User: Which surface of the target, a YchJ family protein from Actinomycetes, does this antibody Fv cover?
Target: SPTTKALYRERISAFVVGDAGYLLRTWHPATRPARLDVEGTADGPRWTGLEILTTTGGSAFHAEGTVAFRAHYTTADGPGVQEEHSRFLRHEGLWVYHSAL
Starting binder: VH: QVQLVQSGAEVKKPGASVKLSCKASGFISRYGITSWVRQAPGQGLEWMGEIDLRDGETNYAQKFQGRVTITADTSTSTAYMELSSLRSEDTAVYYCARGTPVPNPFTGSTVYNPFASWGQGTLVTVSS VL: DIQMTQSPSSLSASVGDKVTITCHASQGISILLAWYQQKPGKAPKPLIYAADELLSGVPSRFSGGGSGADYTLTISSLQPEDFATYYCQQHRRPPWTFGQGTKVEIK

Predicted complex (target, then binder):
């Protein structure tokens, strides 16, 4: 993807359809988990939405980018939301997700 | 919503220990965390520690490290908190409360829901 | 540890008044701020999570806001049942910490 915003939207789509392989392939090797379970259990959280709040950097001319977003979910105890600030870097010329800030 | 029912009031002398229970009624998800929060008379709320019901892992506030032990019996849906070496300043209402850890597979981060369910509270009085 | 400071410690108000309570965190908490209502002899009752999300059954006169380190709880028109003590709590990361509370009393 040419920008972190574009990569972020592709990763949202992969998350929605449960494509763990794409999420792992677009994850920086230094921070990548060995496995990723994108399907919830009957008792665990179910992710219902992701929204972008702000972005910095991440254009074709940047070496780093950030995305702030809200992730919405439901649990057996009720709905919830988390807000995250994600760092993106180039790895071997491609944008990848690096870590939460 | 899950109902949390706590054991009855306790009167203790300084130096003793107390063990309180917190039983969840009805069906509950084992995907959750039981915390203990206390409130001294006329004072605010103070988190003491928690147990993750999935794996039994505990996390204690530094102030109580070494004096508090939190356990759970998942077969009876009951969590326990034991506080040792009691002092008069440990006089308080002790609440259990249920929260939810939410791992985010998209970012690798874990975020915690606030306490959705609270027990009725247990008064512990420590007097000489 | 993330320290939470609530203001004011207490206030007196009349039915119908607008009430605003503030909560300051010692570092940013990324909107992960909850509000609780507590009446004497009762456990705290959750009202708001994630700074501005009302729980089911909470009257619309309650609202929350804020970001970063600074948050507010607003009651737009105080009702008799709203006289209680209110606590904020960060749910960003352990140890879970609460503000010292704001007692809302009848004038």
């Amino acid at each position: 993807s040419p920008t972190t915003k574009a990569l972020y939207r592709e990763r949202i789509s992969a998350f929605v359809v449960g494509d763990a392989g794409y999420l792992l392939r677009t994850w920086h090797p230094a921070t990548r988990p060995a496995r990723l379970d994108v399907e919830g259990t009957a008792d665990g959280p179910r992710w219902t939405g992701l929204e972008i709040l702000t972005t910095t950097g991440g254009s074709a001319f940047h070496a780093e980018g950030t995305v702030a977003f809200r992730a919405h979910y439901t649990t057996a105890d009720g709905p919830g939301v988390q807000e995250e600030h994600s760092r993106f870097l180039r790895h071997e010329g491609l944008w990848v997700y690096h870590s939460a800030l | 919503q899950v109902q949390l029912v706590q054991s009855g009031a306790e009167v203790k002398k300084p130096g003793a220990s107390v063990k309180l229970s917190c039983k969840a009624s009805g069906f509950i998800s084992r995907y959750g965390i039981t915390s203990w929060v206390r409130q001294a008379p006329g004072q605010g709320l103070e988190w003491m520690g928690e147990i993750d019901l999935r794996d039994g892992e505990t996390n204690y506030a530094q102030k109580f490290q070494g004096r508090v032990t939190i356990t759970a019996d998942t077969s009876t849906s009951t969590a326990y908190m034991e506080l040792s070496s009691l002092r008069s300043e440990d006089t308080a209402v002790y609440y259990c409360a249920r929260g939810t850890p939410v791992p985010n597979p998209f970012t690798g981060s874990t975020v915690y829901n606030p306490f959705a369910s609270w027990g009725q509270g247990t008064l512990v009085t420590v007097s000489s | 540890d993330i320290q939470m400071t609530q203001s004011p410690s207490s206030l007196s108000a009349s039915v119908g008044d607008k009430v605003t309570i503030t909560c300051h965190a010692s570092q940013g908490i990324s909107i992960l701020l909850a509000w609780y209502q507590q009446k004497p002899g009762k456990a705290p009752k959750p009202l708001i999570y994630a700074a501005d999300e009302l729980l089911s059954g909470v009257p619309s006169r309650f609202s929350g806001g804020g970001s970063g380190a600074d948050y507010t709880l607003t009651i737009s028109s105080l009702q008799p049942e709203d006289f209680a003590t209110y606590y904020c709590q960060q749910h960003r990361r352990p140890p879970w910490t609460f503000g010292q509370g704001t007692k809302v009393e009848i004038k």

Reply: CDR-H3 reaches into a largely aromatic pocket between the target's helix and strands, lined by Tyr8, Ile12, Phe15, Trp47 and Phe69. VH also meets the loops bearing Asp43 and Asp77, while VL lies over Arg70 and Val81. Numbering is sequential along each chain. All structures and outcomes here are computed, with no experiment behind them.

User: I'm worried VH A116N might wreck binding. Should I be?

Reply: No, it is predicted to leave binding alone. Ala116 in CDR-H3 grazes the target's Asp77, and Asn hydrogen-bonds to that residue's backbone. A bond at the rim may merely replace one with water. The starting design remains the reference for comparison.

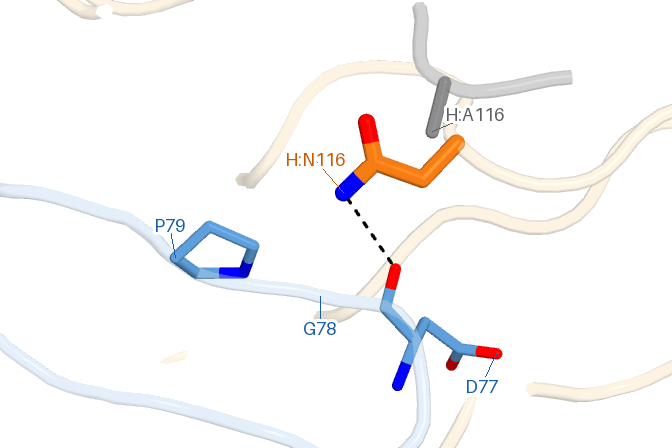
VH A116N beside target Asp77, Gly78 and Pro79, with the old side chain gray, the new one orange and the target's residues blue. Only one of the repeated predictions is pictured each time, with dashes for its possible hydrogen bonds; the discussion ignores those that don't recur across predictions.

User: Would VH P105I make binding worse or better?

Reply: Better, by prediction. Pro105 in CDR-H3 rests against the target's Phe15, Leu36 and Trp47. Ile gives up Leu36 but reaches Ile12 and Phe69, probably filling the pocket more fully. Its backbone, which has the NH that proline lacks, also hydrogen-bonds to target Gln82. This becomes the reference.

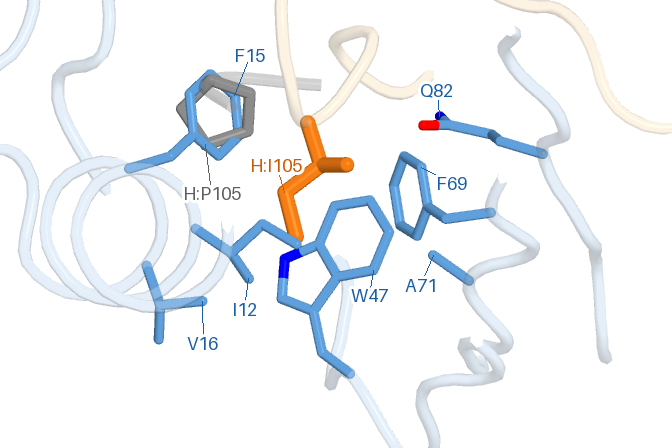
VH P105I among target Ile12, Phe15, Trp47, Phe69 and Gln82, with the old binder overlaid on the new pose.

User: Does VH R98S with VH N113L enhance binding?

Reply: No, predicted binding falls sharply. In CDR-H3, Arg98 forms a salt bridge with target Asp77, and Asn113 hydrogen-bonds to target Tyr73. Ser has no charge and Leu no polar group, but the variant cannot be placed reliably, and either change could be responsible. Both are dropped.

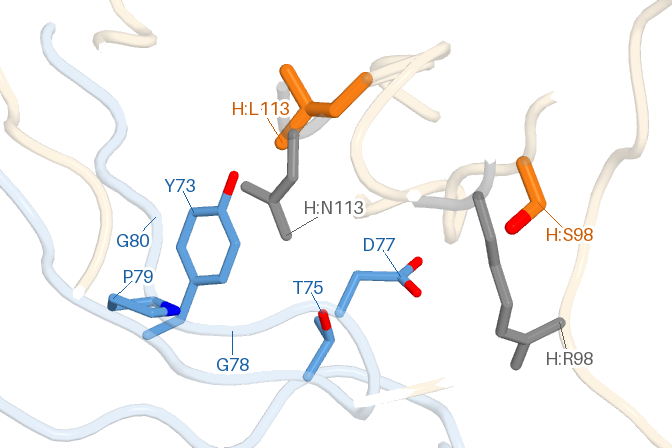
VH R98S and N113L near target Tyr73, Thr75 and Asp77.

User: Summarise the consequence of VH Y31F with VH G32H.

Reply: Reduced binding is predicted. Tyr31 in CDR-H1 lies against the target's Thr41 and Asp43, whereas Phe meets Asp77. Position 32 makes no lasting contact as Gly or His. VH Arg98 loses its salt bridge to Asp77, a plausible cost that cannot be assigned to either change alone. Neither is kept.

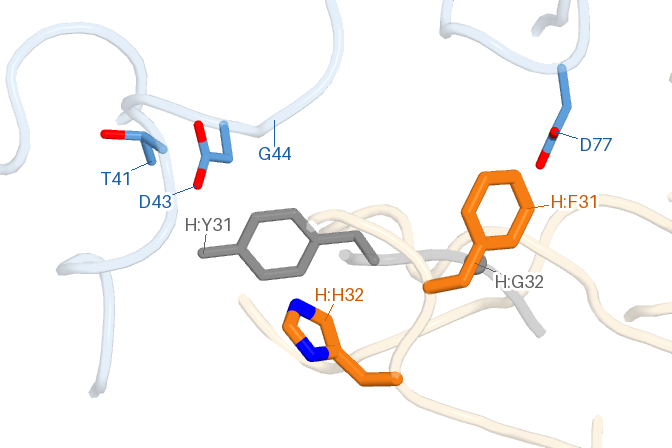
VH Y31F and G32H with target Thr41, Asp43 and Asp77.

User: Could VH R30Y cost the binder some grip?

Reply: No, the modelled grip stays much as before. Arg and Tyr at this CDR-H1 position both just brush target Asp43, so the charge seems to contribute little. Arg stays.

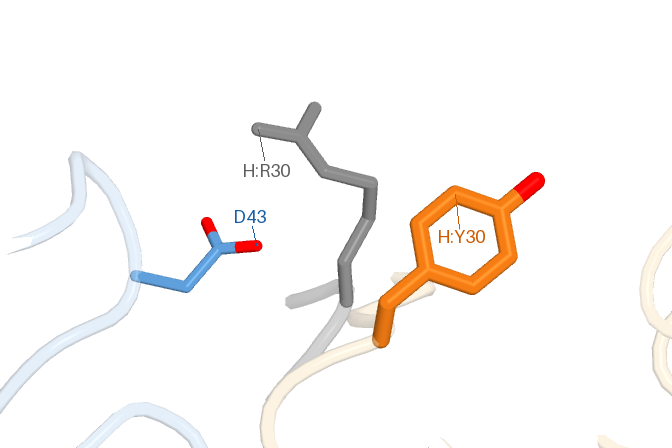
VH R30Y beside target Asp43.

User: What happens with VH S29N?

Reply: Binding is expected to stay level. Ser29 in CDR-H1 touches target Asp43, while Asn finds no steady partner, suggesting that this contact is dispensable. The reference stands.

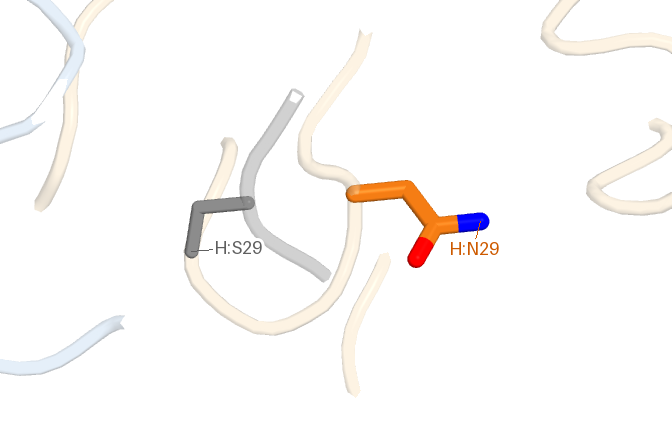
VH S29N, with the old binder overlaid on the new pose and no target residue near enough to draw.

User: Should I worry about combining VH S29N with VL E53Y?

Reply: No, predicted binding hardly moves. Asn29 leaves the target's Asp43 and skims Ala76. In CDR-L2, Glu53 only grazes target His72, whereas Tyr sits against His72 and Val81 and hydrogen-bonds to Arg70. VL Leu55 loses target Pro79, perhaps offsetting that gain. Neither change is kept.

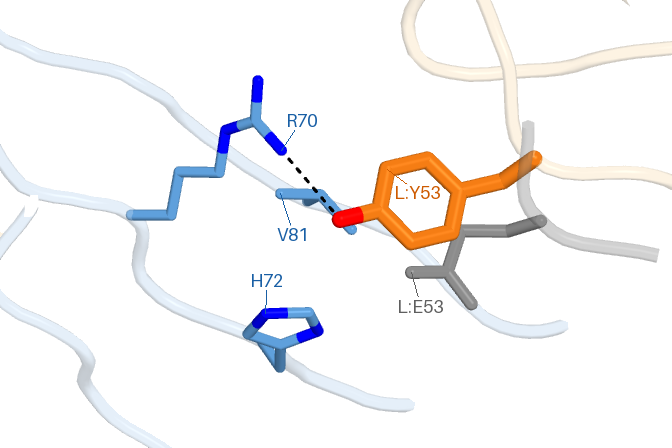
VL E53Y with target Arg70, His72 and Val81.

User: Hypothetically, would VH F106W make binding worse or better?

Reply: Worse, the predictions say. Phe106 in CDR-H3 nestles against the target's Tyr8, Arg11, Phe88 and Tyr97. Trp keeps these and adds Ile12, Phe69 and Glu84, so the contacts alone don't explain the loss. Its large, rigid rings may crowd the pocket. Phe stays.

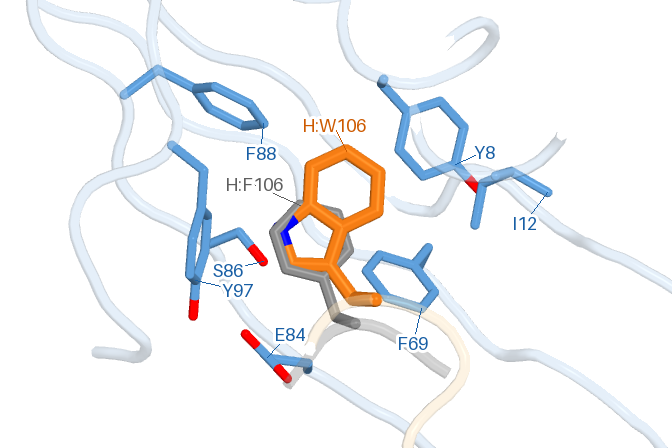
VH F106W among target Tyr8, Ile12, Phe69, Glu84, Phe88 and Tyr97.

User: Does VH A116L with VL W96R enhance binding?

Reply: Yes, it is predicted to. Ala116 touches target Asp77, and the longer Leu also covers Gly78. Position 96 in CDR-L3 has no steady target contact as Trp or Arg. Leu's wider packing is the visible gain, but an indirect effect of Arg96 is possible, so neither gets sole credit. Both enter the reference.

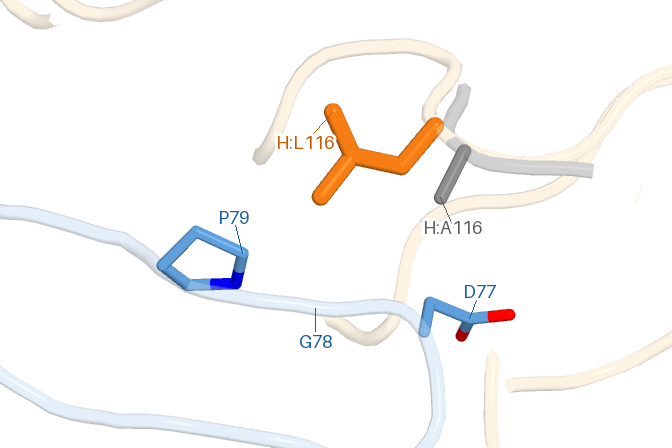
VH A116L against target Asp77, Gly78 and Pro79.

User: Sum up the effect of VH F106R.

Reply: Weaker predicted binding. Arg forms a salt bridge with the target's Glu84 and a hydrogen bond with Tyr97, but abandons Phe's packing against Tyr8, Ile12, Phe69 and Phe88, along with the backbone bond to Arg11. Polar gains apparently cannot repay the lost hydrophobic burial. The change is discarded.

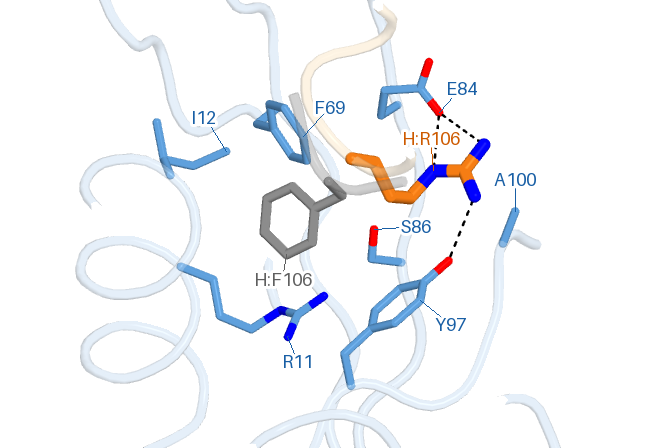
VH F106R near target Arg11, Phe69, Glu84 and Tyr97.

User: Could VH I105P loosen the grip?

Reply: Yes, the modelled grip loosens. Restoring Pro keeps the target's Phe15 and Trp47 but forfeits Ile12, Phe69 and the backbone bond to Gln82. This mirrors the earlier swap, so Ile stays.

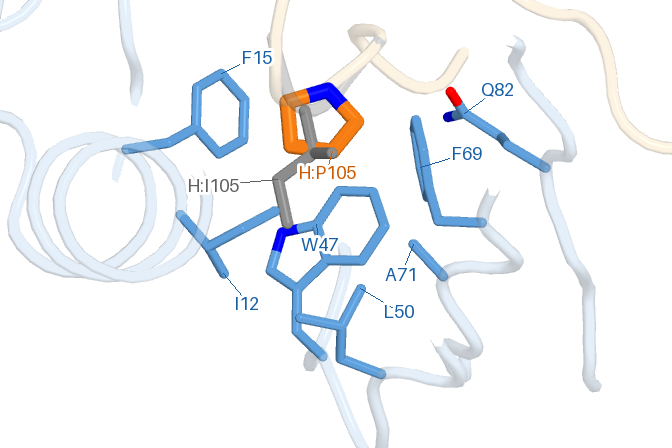
VH I105P among target Ile12, Phe15, Trp47, Phe69 and Gln82.

User: What happens when the binder carries VL I31F?

Reply: Predicted binding deteriorates. Ile31 in CDR-L1 leans on target Glu83, and Phe adds Gln82. However, VH Phe106 loses its backbone bond to target Arg11, and VL Ala50 loses target Val81. The ring may nudge the binder out of position, and it is not kept.

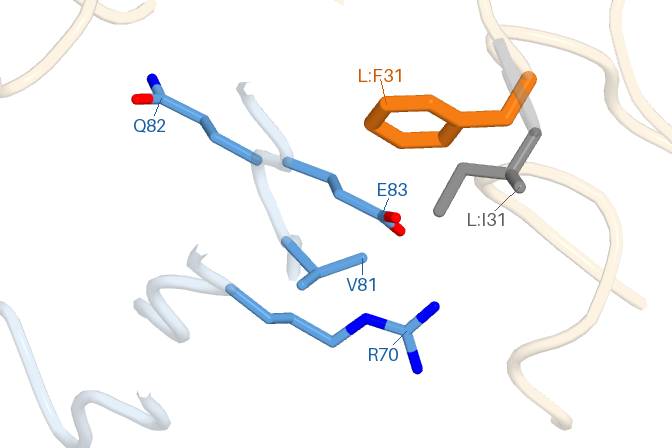
VL I31F beside target Val81, Gln82 and Glu83.

User: Might VL L32S wreck binding?

Reply: No, little effect is predicted. Leu32 in CDR-L1 scarcely reaches target Val81, and the smaller Ser makes no lasting contact, so there seems little to lose. The reference is unchanged.

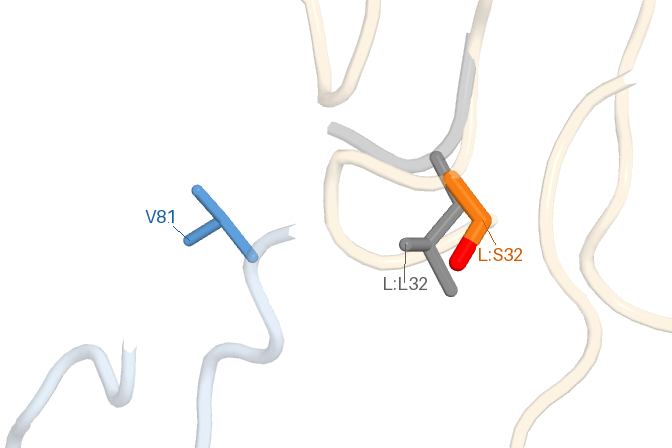
VL L32S near target Val81.

User: Would VH I105T with VL D52F be worse or better?

Reply: Far worse, as modelled. Thr105, smaller and more polar, retains the target's Ile12, Trp47 and the Gln82 bond but loses Phe15 and Phe69. In CDR-L2, Phe52 merely rests against target Arg70 where Asp formed a salt bridge, and VL Glu53 loses its bridge to Arg70 too. Either change could be costly, and both are dropped.

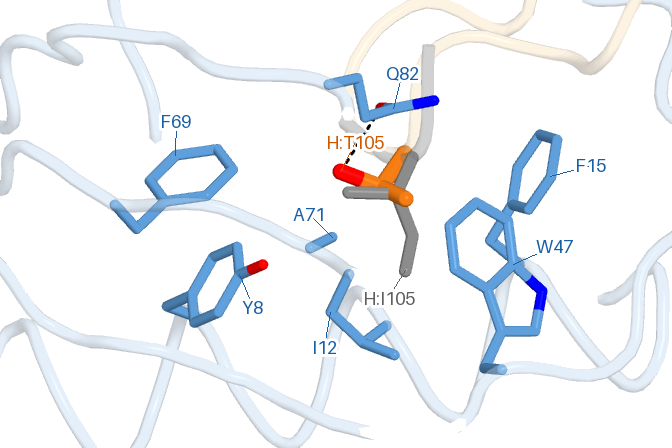
VH I105T among target Ile12, Phe15, Trp47, Phe69 and Gln82.

User: Does VH G99Q enhance binding?

Reply: No, predicted binding is essentially unaltered. Gly and Gln at this CDR-H3 position both only skim target Asp77. Nearby, VH Ser117 gains a hydrogen bond to Asp77 while VH Thr100 loses one, perhaps an even trade. Gly stays.

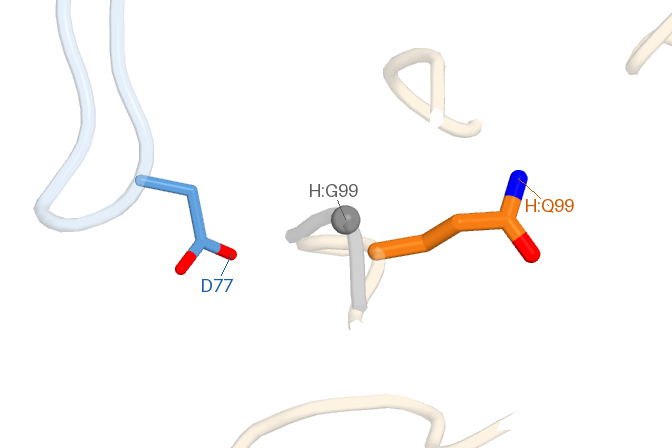
VH G99Q beside target Asp77.

User: Summarise the consequence of VH F106M.

Reply: Greatly enhanced binding is predicted. Met keeps Phe's packing with the target's Tyr8, Phe69, Phe88 and Tyr97, and the backbone bond to Arg11. It gives up packing on Arg11 and Ile12 and picks up Glu84. A flexible, nonpolar chain may fit this pocket more comfortably than a ring or a charge, though the contacts alone don't explain so large a gain. This becomes the reference.

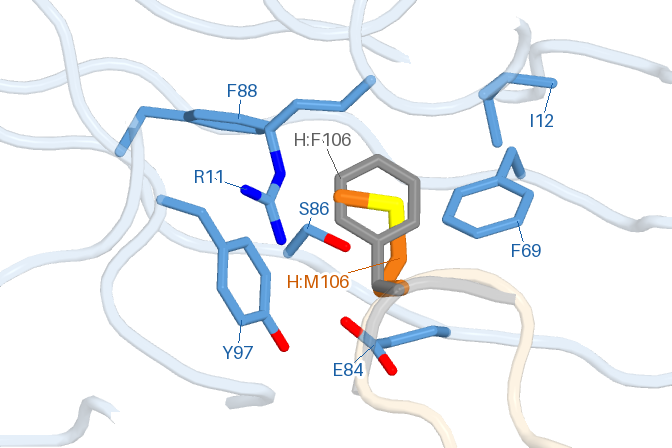
VH F106M among target Arg11, Phe69, Glu84, Phe88 and Tyr97.

User: Which design is best overall?

Reply: The one carrying VH P105I, F106M and A116L with VL W96R. It has a confidently modelled interface and is predicted to bind far better than the start.
Final binder: VH: QVQLVQSGAEVKKPGASVKLSCKASGFISRYGITSWVRQAPGQGLEWMGEIDLRDGETNYAQKFQGRVTITADTSTSTAYMELSSLRSEDTAVYYCARGTPVPNIMTGSTVYNPFLSWGQGTLVTVSS VL: DIQMTQSPSSLSASVGDKVTITCHASQGISILLAWYQQKPGKAPKPLIYAADELLSGVPSRFSGGGSGADYTLTISSLQPEDFATYYCQQHRRPPRTFGQGTKVEIK

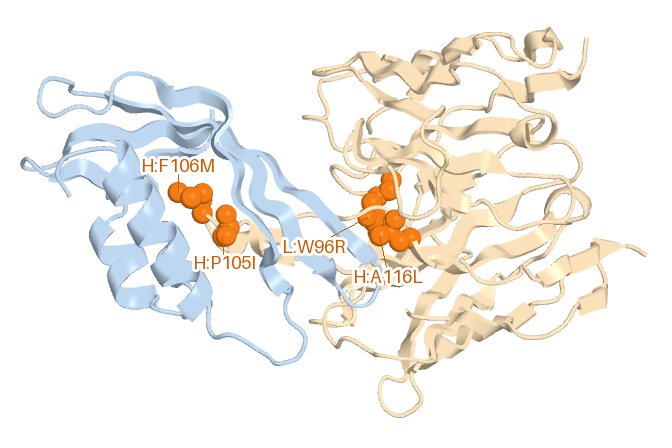
The whole final complex, with the target pale blue, the binder pale orange and side chains that differ from the start as orange spheres.

User: What does this target want from a binder?

Reply: The predictions chiefly favor well-fitted hydrophobic side chains in CDR-H3: Ile at VH 105 against the target's Ile12, Phe15, Trp47 and Phe69, and Met at VH 106 against Tyr8, Phe88 and Tyr97. Leu at VH 116 is also favored, at least alongside VL Arg96.

Around that core, they favor keeping polar partners: VH Arg98 for target Asp77, VH Asn113 for target Tyr73, and VL Asp52 for target Arg70, although each is changed only as part of a pair. The changes at VH 29, 30 and 99 and VL 32 and 53 matter little. The predictions argue against Pro at VH 105, Trp or Arg at VH 106, Phe at VL 31, and changes that cost the salt bridges to the target's Asp77 or Arg70.